Q: The target is YedD, a lipoprotein from Enterobacteriaceae: MMKKLAIAGALMLLAGCAEVENYNKCCKNPRTRLAGRYWQTKGPQRALVSPEAIGSLIVTKEGDTLDCRQWQRVIALPGKLTLMSDSLTNVTVKRELYEIERDGNTIEYDGMTMERVARPTAECAAALEKAPLPTPLP

The starting binder is an antibody Fv: VH: QVQLVQSGAEVKKPGASVKVSCKASGYTDTDYFLSWVRQAPGQGLEWMGWIIPGKGNTNYAQKLQGRVTMTTDTSTSTAYMELRSLRSDDTAVYYCARAPPFYLFLLLLWGRGTLVTVSS VL: DIQMTQSPSSVSASVGDRVTITCRASQGIYSDLAWYQQKPGKAPKLLIYAASRLQSGVPSRFSGSGSGTDFTLTISSLQPEDFATYYCQQGYSASLTFGGGTKVEIK

Co-folded model of the target and the binder:
């Protein structure tokens, strides 16, 4: 995708972008499709430890992420939204690589189907407040 | 603190292979990105690829795909970069560099470099 | 790959001068940009990360600015020890790329 430099062909594949300039603004930057949004599982997911567990991916406008999974406890893992070869990927601070595929208001993420939501769960919002902010290096 | 200690300079002929090592000394863990970066004489920096030592995942520069292999031996905290089918334009100083936890593709710690000379 | 265009390729300046180096990305990279200093015979050294954050131990005369595609490294008052080559590097894509470098020469 990014590595291919497919100028003319990209215009045909990206219906809804009016001009090459508009294509470069609206469609070339993968982060604009996910950034500043909240994603959350709806219903049971086989990838989670329980049918009642909830998986969430919080993506800031700057592309920082929080992979937040909750069942009996909350496990939240910071990361960064990254362009990886031809795919958009969440790379966690533990160097786990989770490819993200978006289809409208849903994404596929680590075997989970997530829908766009207006707000994170209270538990994940609290975890986001505690997440390490970018700090000065040692 | 952690230091990255690289193997010594090498002289190779075209068509040969070279394998450069990069050992992390001191306390370390395996959950970090380790990049290899080279610099031809008088030229700029060229990223070659990275590896996640504990996980084994790699990502190579497109220009080098098929010629480069990056591996690790976590028991010795050593990473290796092998470049095959050497050409004279592969003459360069080869660096290993390590990212910190929260800036995933930032090159914070650098080895001192390994000169590889490829000549007829 | 994301191309990083760095300018100028070299600059000659006097001690005390303000030096400005620019870096332009071929697409938006937010603030995922680092600046490195390299002296002859040495490995690069991190100066600025996240576009504008100063690395520990780096003198405050160094500063970085910008976001999106256009970035600037500024040395507010050039010192003799600032003779070096400077590189920008994007970390937005996992296929890292560097700018071509700017050699700063002190008259």
């Amino acid at each position: 995708m990014m590595k291919k430099l497919a100028i003319a062909g990209a215009l045909m594949l990206l219906a809804g972008c009016a001009e090459v300039e508009n294509y470069n603004k609206c469609c070339k930057n993968p982060r604009t499709r996910l950034a500043g949004r909240y994603w959350q599982t709806k219903g049971p997911q086989r990838a989670l430890v329980s049918p009642e567990a909830i998986g969430s991916l919080i993506v800031t406008k700057e592309g920082d992420t929080l992979d937040c999974r909750q069942w009996q406890r909350v496990i939240a893992l910071p990361g960064k939204l990254t362009l990886m070869s031809d795919s958009l990927t969440n790379v966690t601070v533990k160097r786990e690589l989770y490819e993200i595929e978006r289809d409208g208001n849903t994404i596929e993420y680590d075997g989970m189907t997530m829908e766009r939501v207006a707000r994170p769960t209270a538990e994940c919002a609290a975890a986001l407040e505690k997440a390490p902010l970018p700090t000065p290096l040692p | 603190q952690v230091q990255l200690v690289q193997s010594g300079a090498e002289v190779k002929k075209p068509g040969a292979s070279v394998k450069v090592s990069c050992k992390a000394s001191g306390y370390t863990d395996t959950d970090y990105f380790l990049s290899w970066v080279r610099q031809a004489p008088g030229q700029g920096l060229e990223w070659m690829g990275w590896i996640i030592p504990g996980k084994g995942n790699t990502n190579y520069a497109q220009k080098l795909q098929g010629r480069v292999t990056m591996t690790t031996d976590t028991s010795t905290s050593t990473a290796y970069m092998e470049l095959r089918s050497l050409r004279s334009d592969d003459t360069a100083v080869y660096y290993c560099a390590r990212a910190p936890p929260f800036y995933l593709f930032l090159l914070l710690l650098w080895g001192r470099g390994t000169l590889v000379t490829v000549s007829s | 790959d994301i191309q990083m265009t760095q300018s100028p390729s070299s600059v000659s300046a006097s001690v005390g001068d303000r030096v400005t180096i620019t870096c332009r990305a071929s697409q938006g990279i937010y603030s995922d940009l680092a600046w490195y200093q390299q002296k002859p015979g040495k490995a690069p050294k991190l100066l600025i990360y996240a576009a504008s954050r100063l690395q520990s131990g780096v003198p405050s005369r160094f500063s970085g600015s910008g976001s999106g595609t256009d970035f600037t490294l500024t040395i507010s008052s050039l010192q003799p020890e600032d003779f070096a080559t400077y590189y920008c590097q994007q970390g937005y894509s996992a296929s890292l790329t560097f700018g071509g470098g700017t050699k700063v020469e002190i008259k």

Where do they meet?

A: The heavy loops cover YedD's strand residues T82, M84, V91 and R95 and reach its tail around L137. The light chain pairs with the backbone of target L83, while light D32 forms salt bridges with target R31 and K80. Numbering is sequential along each chain, and residues not marked heavy or light are YedD's. All structures and binding effects here are computed, with no experimental test behind them.

Q: What does heavy K55→L do?

A: Heavy K55, in CDR-H2, rests against R95. Leucine is predicted to diminish binding, so lysine stays. The mutant cannot be placed reliably on the target, leaving the cause uncertain, though a long, flexible side chain with a polar tip may suit this spot better.

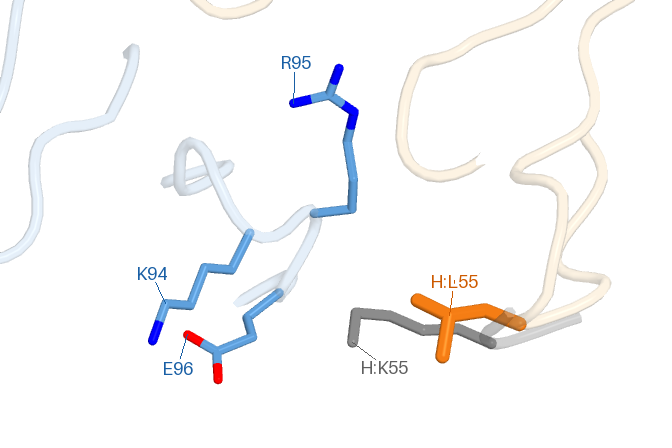
Heavy K55→L near target K94, R95 and E96, with the old side chain gray, the new one orange and target residues blue. Dashes in these pictures mark polar contacts in a single prediction; a bond that most other predictions lack is treated as absent in the text.

Q: How about light Y30→N with light R53→I?

A: Light Y30, in CDR-L1, lies against R31 and hydrogen-bonds to the T32 backbone. Light R53, in CDR-L2, grazes P134 through P136. Predicted binding is about the same, and neither mutation is kept. Asparagine meets E62, isoleucine has no lasting contact, and elsewhere heavy N57 reaches L97 and light Y92 gains a backbone hydrogen bond to R31. These gains may offset the lost ring.

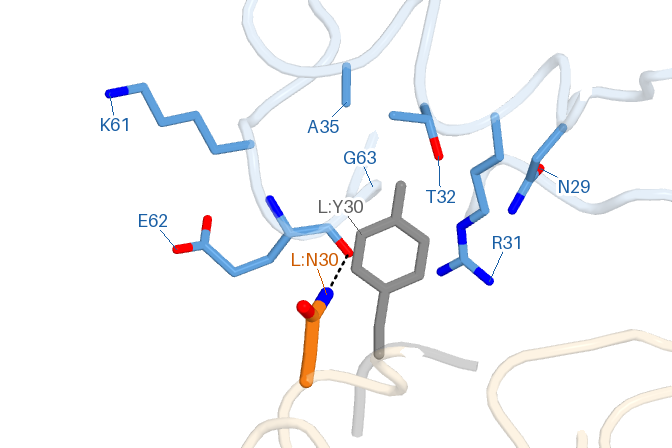
Light Y30→N with target R31, T32 and E62.

Q: And heavy L108→A?

A: This CDR-H3 leucine only brushes L137. The calculation has no clear preference, so the parent sequence stands. Alanine brushes L137 too, suggesting that leucine's extra bulk contributes little.

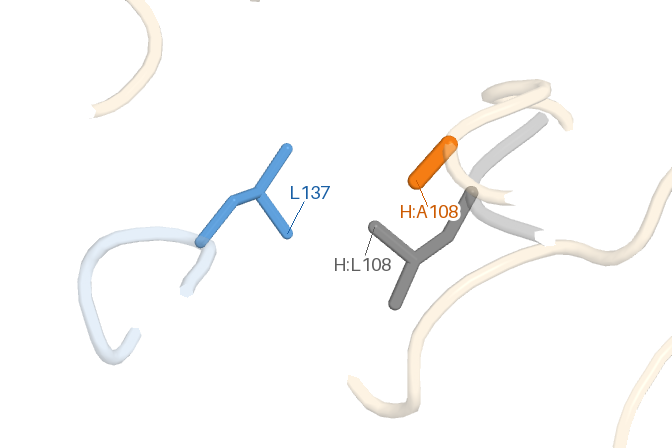
Heavy L108→A beside target L137.

Q: What happens with heavy Y103→E and light Y92→K?

A: Heavy Y103, in CDR-H3, sits against P134 and L137. Light Y92, in CDR-L3, hydrogen-bonds to N29, leans on R31 and L83, and pairs backbones with L83. Predicted binding hardly changes, and the mutant is set aside. In a shifted pose, glutamate skims R95, lysine only skims residues including E62 and L83, and other contacts with V93 and L137 disappear. The contacts do not explain why these losses cost so little.

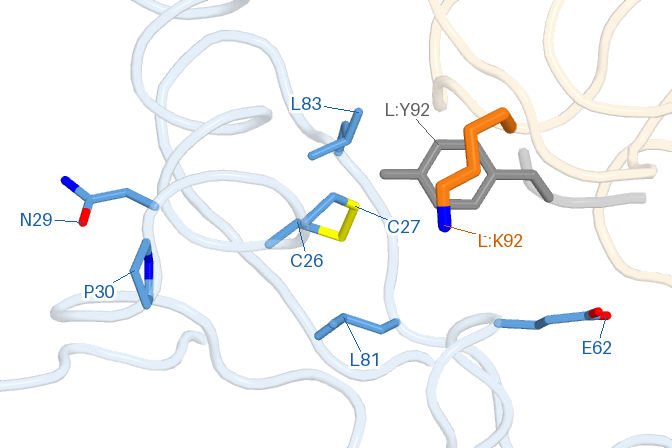
Light Y92→K among target C26, C27, N29, E62 and L83.

Q: What about light Y30→T with light R53→S?

A: The parent sequence still has the tyrosine on R31 and T32 and the arginine at the edge of the tail. The calculation rates the mutant about level, so both originals remain. Threonine lightly touches R31 and E62, and serine finds no consistent partner. Neither large side chain appears essential.

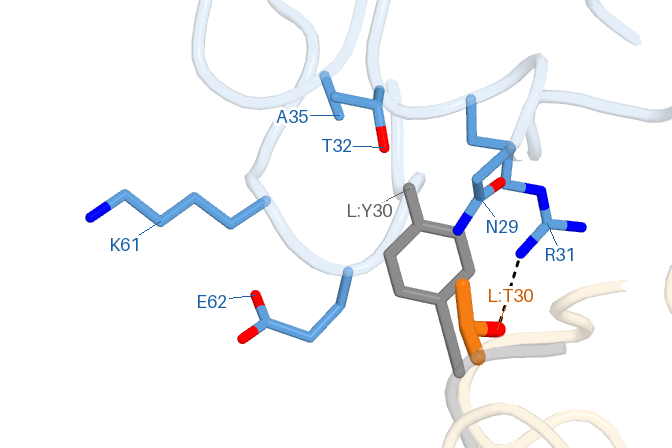
Light Y30→T near target R31, T32 and E62.

Q: And light Y30→V alone?

A: This replaces the same ring on R31 and its hydrogen bond to T32. Modeled binding is essentially unchanged, and tyrosine stays. Valine settles against E62, while heavy F102 picks up T135. The position seems tolerant, perhaps because smaller residues find E62 as an alternative neighbor.

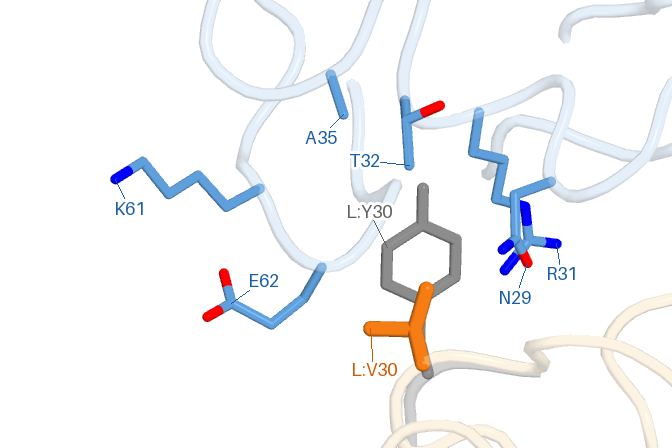
Light Y30→V alongside target R31, T32 and E62.

Q: What comes of heavy Y103→N with heavy L108→E?

A: The tyrosine covers P134 and L137, and the leucine just reaches L137. The pair is predicted to boost binding, and this mutant becomes the parent sequence. Neither new residue holds a steady contact, but the pose moves. Heavy T30 and heavy P53 gain backbone hydrogen bonds to R95, heavy P101 trades its bond to R95 for packing on V93, and heavy L104 leaves V91 and R95. The benefit may come from this repositioning, and neither mutation can be credited alone.

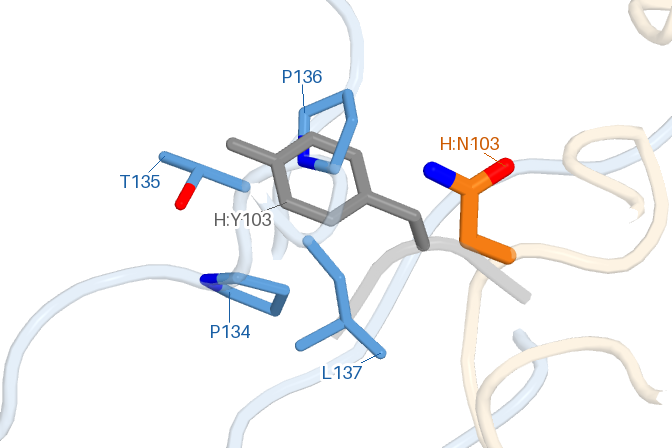
Heavy Y103→N by target P134 through L137.

Q: How does heavy L104→P fare?

A: In the current pose, this CDR-H3 leucine only grazes T82 and M84. Proline is favored by the calculation and is carried forward. The pose shifts again, bringing proline against V91 and moving heavy F105 from K80 to T82, while heavy P101 leaves R95 and heavy F102 leaves V93. Proline restricts the backbone, so it may hold the loop where its compact ring can meet the nonpolar valine.

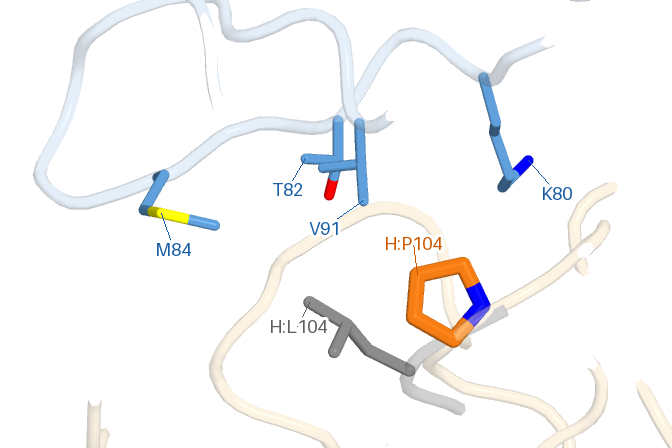
Heavy L104→P with target K80, T82, M84 and V91.

Q: What about heavy P53→D with light Y92→E?

A: Heavy P53, in CDR-H2, makes a backbone hydrogen bond to R95. Light Y92 touches N29, R31 and L83, with backbone hydrogen bonds to T82 and L83. This mutant is predicted to diminish binding sharply and is dropped. No dependable pose emerges. Losing proline might loosen the loop, or the new charges might be costly to bury, but the effects cannot be separated.

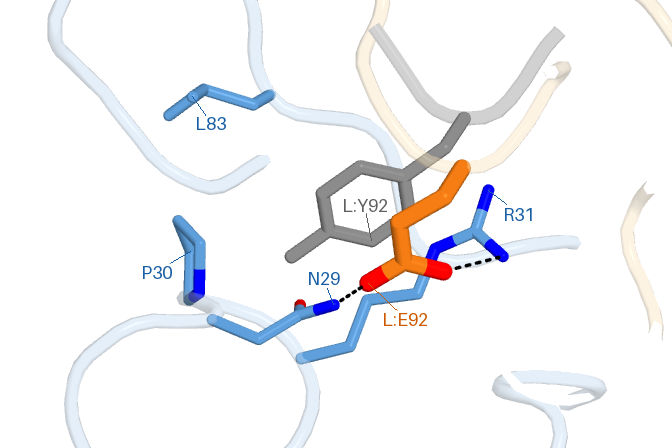
Light Y92→E near target N29, R31 and L83.

Q: And heavy F102→Q with light G91→Y?

A: Heavy F102, in CDR-H3, lies along P134 through P136, and light G91, in CDR-L3, barely reaches K80. The calculation favors the mutant, so both mutations join the parent sequence. With another change of pose, glutamine rests on V93, while tyrosine has no stable target contact. Heavy F105 gains M84 and light S93 gains L83, as heavy N103 leaves K80 and heavy E108 leaves L137. Together, the mutations may exchange tail contacts for a better fit on the strands.

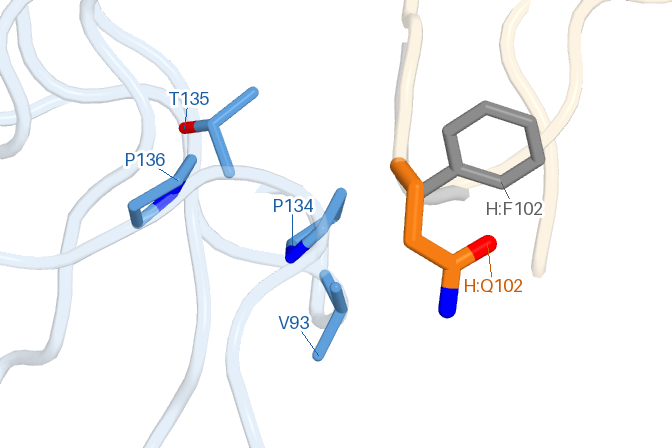
Heavy F102→Q with target V93 and P134 through P136.

Q: What does light S93→N do?

A: This CDR-L3 serine now sits against L83. Asparagine is strongly disfavored by the calculation, so serine is retained. Asparagine also sits against L83, so the contacts offer no explanation. Possibly a larger side chain strains the backbone pairing made by its neighbors, light Y92 and light A94.

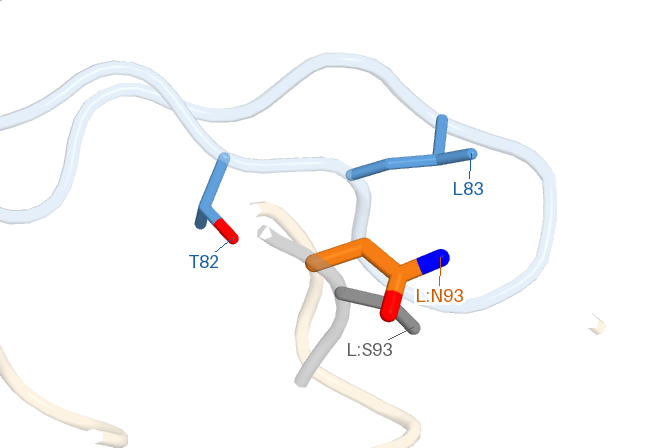
Light S93→N beside target T82 and L83.

Q: How about heavy A99→S with light R53→Y?

A: Heavy A99, in CDR-H3, has no regular target partner, and light R53 just skims P134. Predicted binding stays roughly where it is, and neither mutation is adopted. Neither replacement engages YedD steadily, which probably accounts for the indifference.

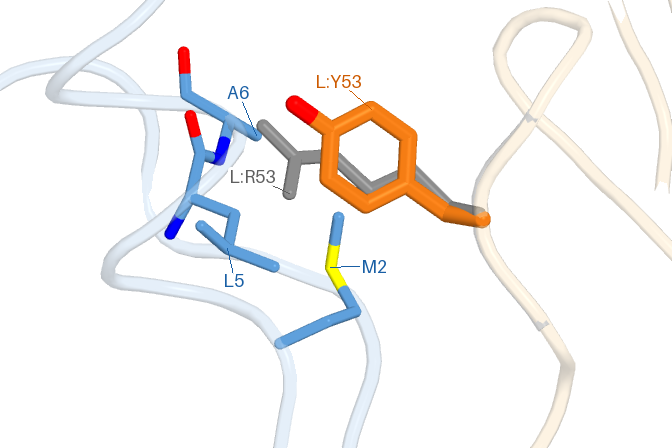
Light R53→Y with target M2, L5 and A6, the old binder overlaid on the new pose.

Q: What happens with light G28→Q and light Y92→Q?

A: Light G28, in CDR-L1, has no persistent contact at this stage. Light Y92 still hydrogen-bonds to N29, leans on R31 and L83, and pairs with the L83 backbone. The combination is predicted to boost binding, and both mutations are kept. Light Q28 makes no steady contact, light Q92 retains only the backbone pairing, and heavy F105 loses M84. That suggests the pairing matters more than the ring, although the contacts reveal neither why the mutant gains nor which mutation is responsible.

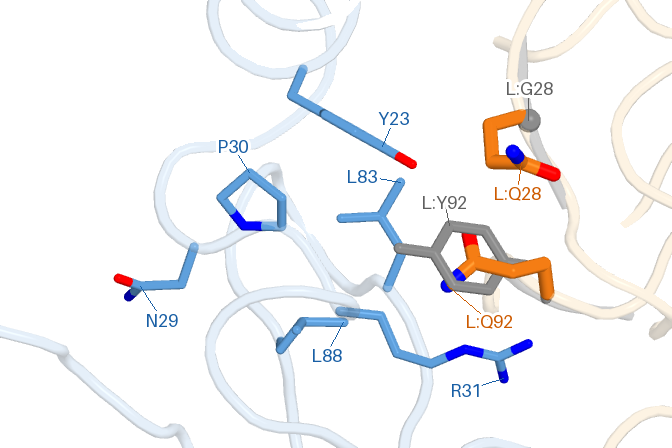
Light Y92→Q and light G28→Q with target Y23, N29, R31, L83 and L88.

Q: And heavy D31→F?

A: This CDR-H1 aspartate makes glancing contact with R95. Phenylalanine is disfavored by the calculation, so aspartate stays. The new residue forms a backbone hydrogen bond to R95, and light Q92 and light A94 form backbone hydrogen bonds to T82. However, heavy T30 loses its bond to R95, heavy K55 swaps its bond there for packing, and heavy P101 leaves V93. Those losses, plus the removal of a negative charge near arginine, may outweigh the gains.

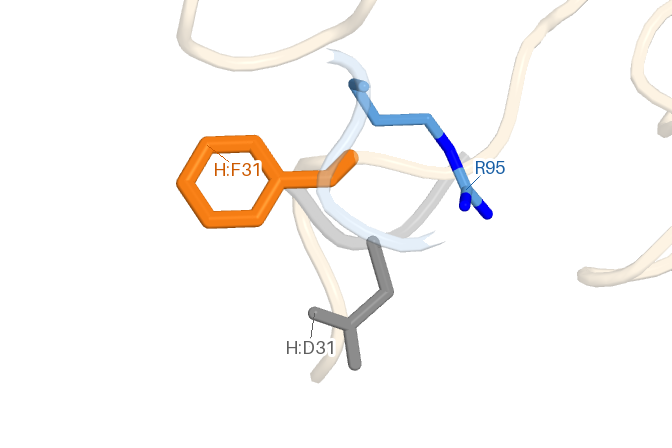
Heavy D31→F next to target R95.

Q: Which design comes out best overall?

A: It carries heavy F102→Q, Y103→N, L104→P and L108→E, with light G28→Q, G91→Y and Y92→Q. The calculation favors it greatly over the start and models its interface with confidence. Its sequence is: VH: QVQLVQSGAEVKKPGASVKVSCKASGYTDTDYFLSWVRQAPGQGLEWMGWIIPGKGNTNYAQKLQGRVTMTTDTSTSTAYMELRSLRSDDTAVYYCARAPPQNPFLLELWGRGTLVTVSS VL: DIQMTQSPSSVSASVGDRVTITCRASQQIYSDLAWYQQKPGKAPKLLIYAASRLQSGVPSRFSGSGSGTDFTLTISSLQPEDFATYYCQQYQSASLTFGGGTKVEIK

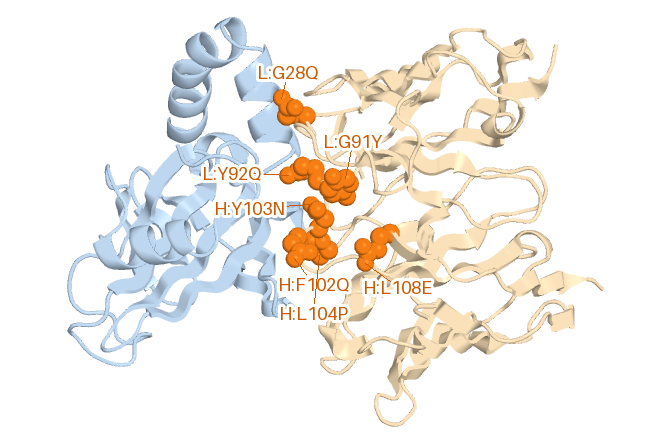
The whole final complex, with YedD pale blue, the binder pale orange and side chains that differ from the start as orange spheres.

Q: What does YedD want from a binder?

A: The predictions favor a close fit to its strands. Around R95, that means hydrogen bonds from the heavy T30 backbone and from heavy K55, with nonpolar packing from heavy F33 and heavy I52. Compact prolines at heavy 101 and 104 meet V93 and V91, while the aromatic heavy W50 and heavy F105 cover M84 and T82.

On the light chain, the favored design pairs the backbones of light Q92 and light A94 with L83, keeps a small serine between them, and sets acidic light D32 against R31 and K80. Light 30 and light 53 accept varied side chains, and aromatic contacts with the target's tail appear dispensable.

The predictions argue against leucine at heavy 55, phenylalanine at heavy 31, asparagine at light 93, and acidic residues introduced together at heavy 53 and light 92. Above all, they favor preserving the polar contacts around R95 and the backbone pairing at L83.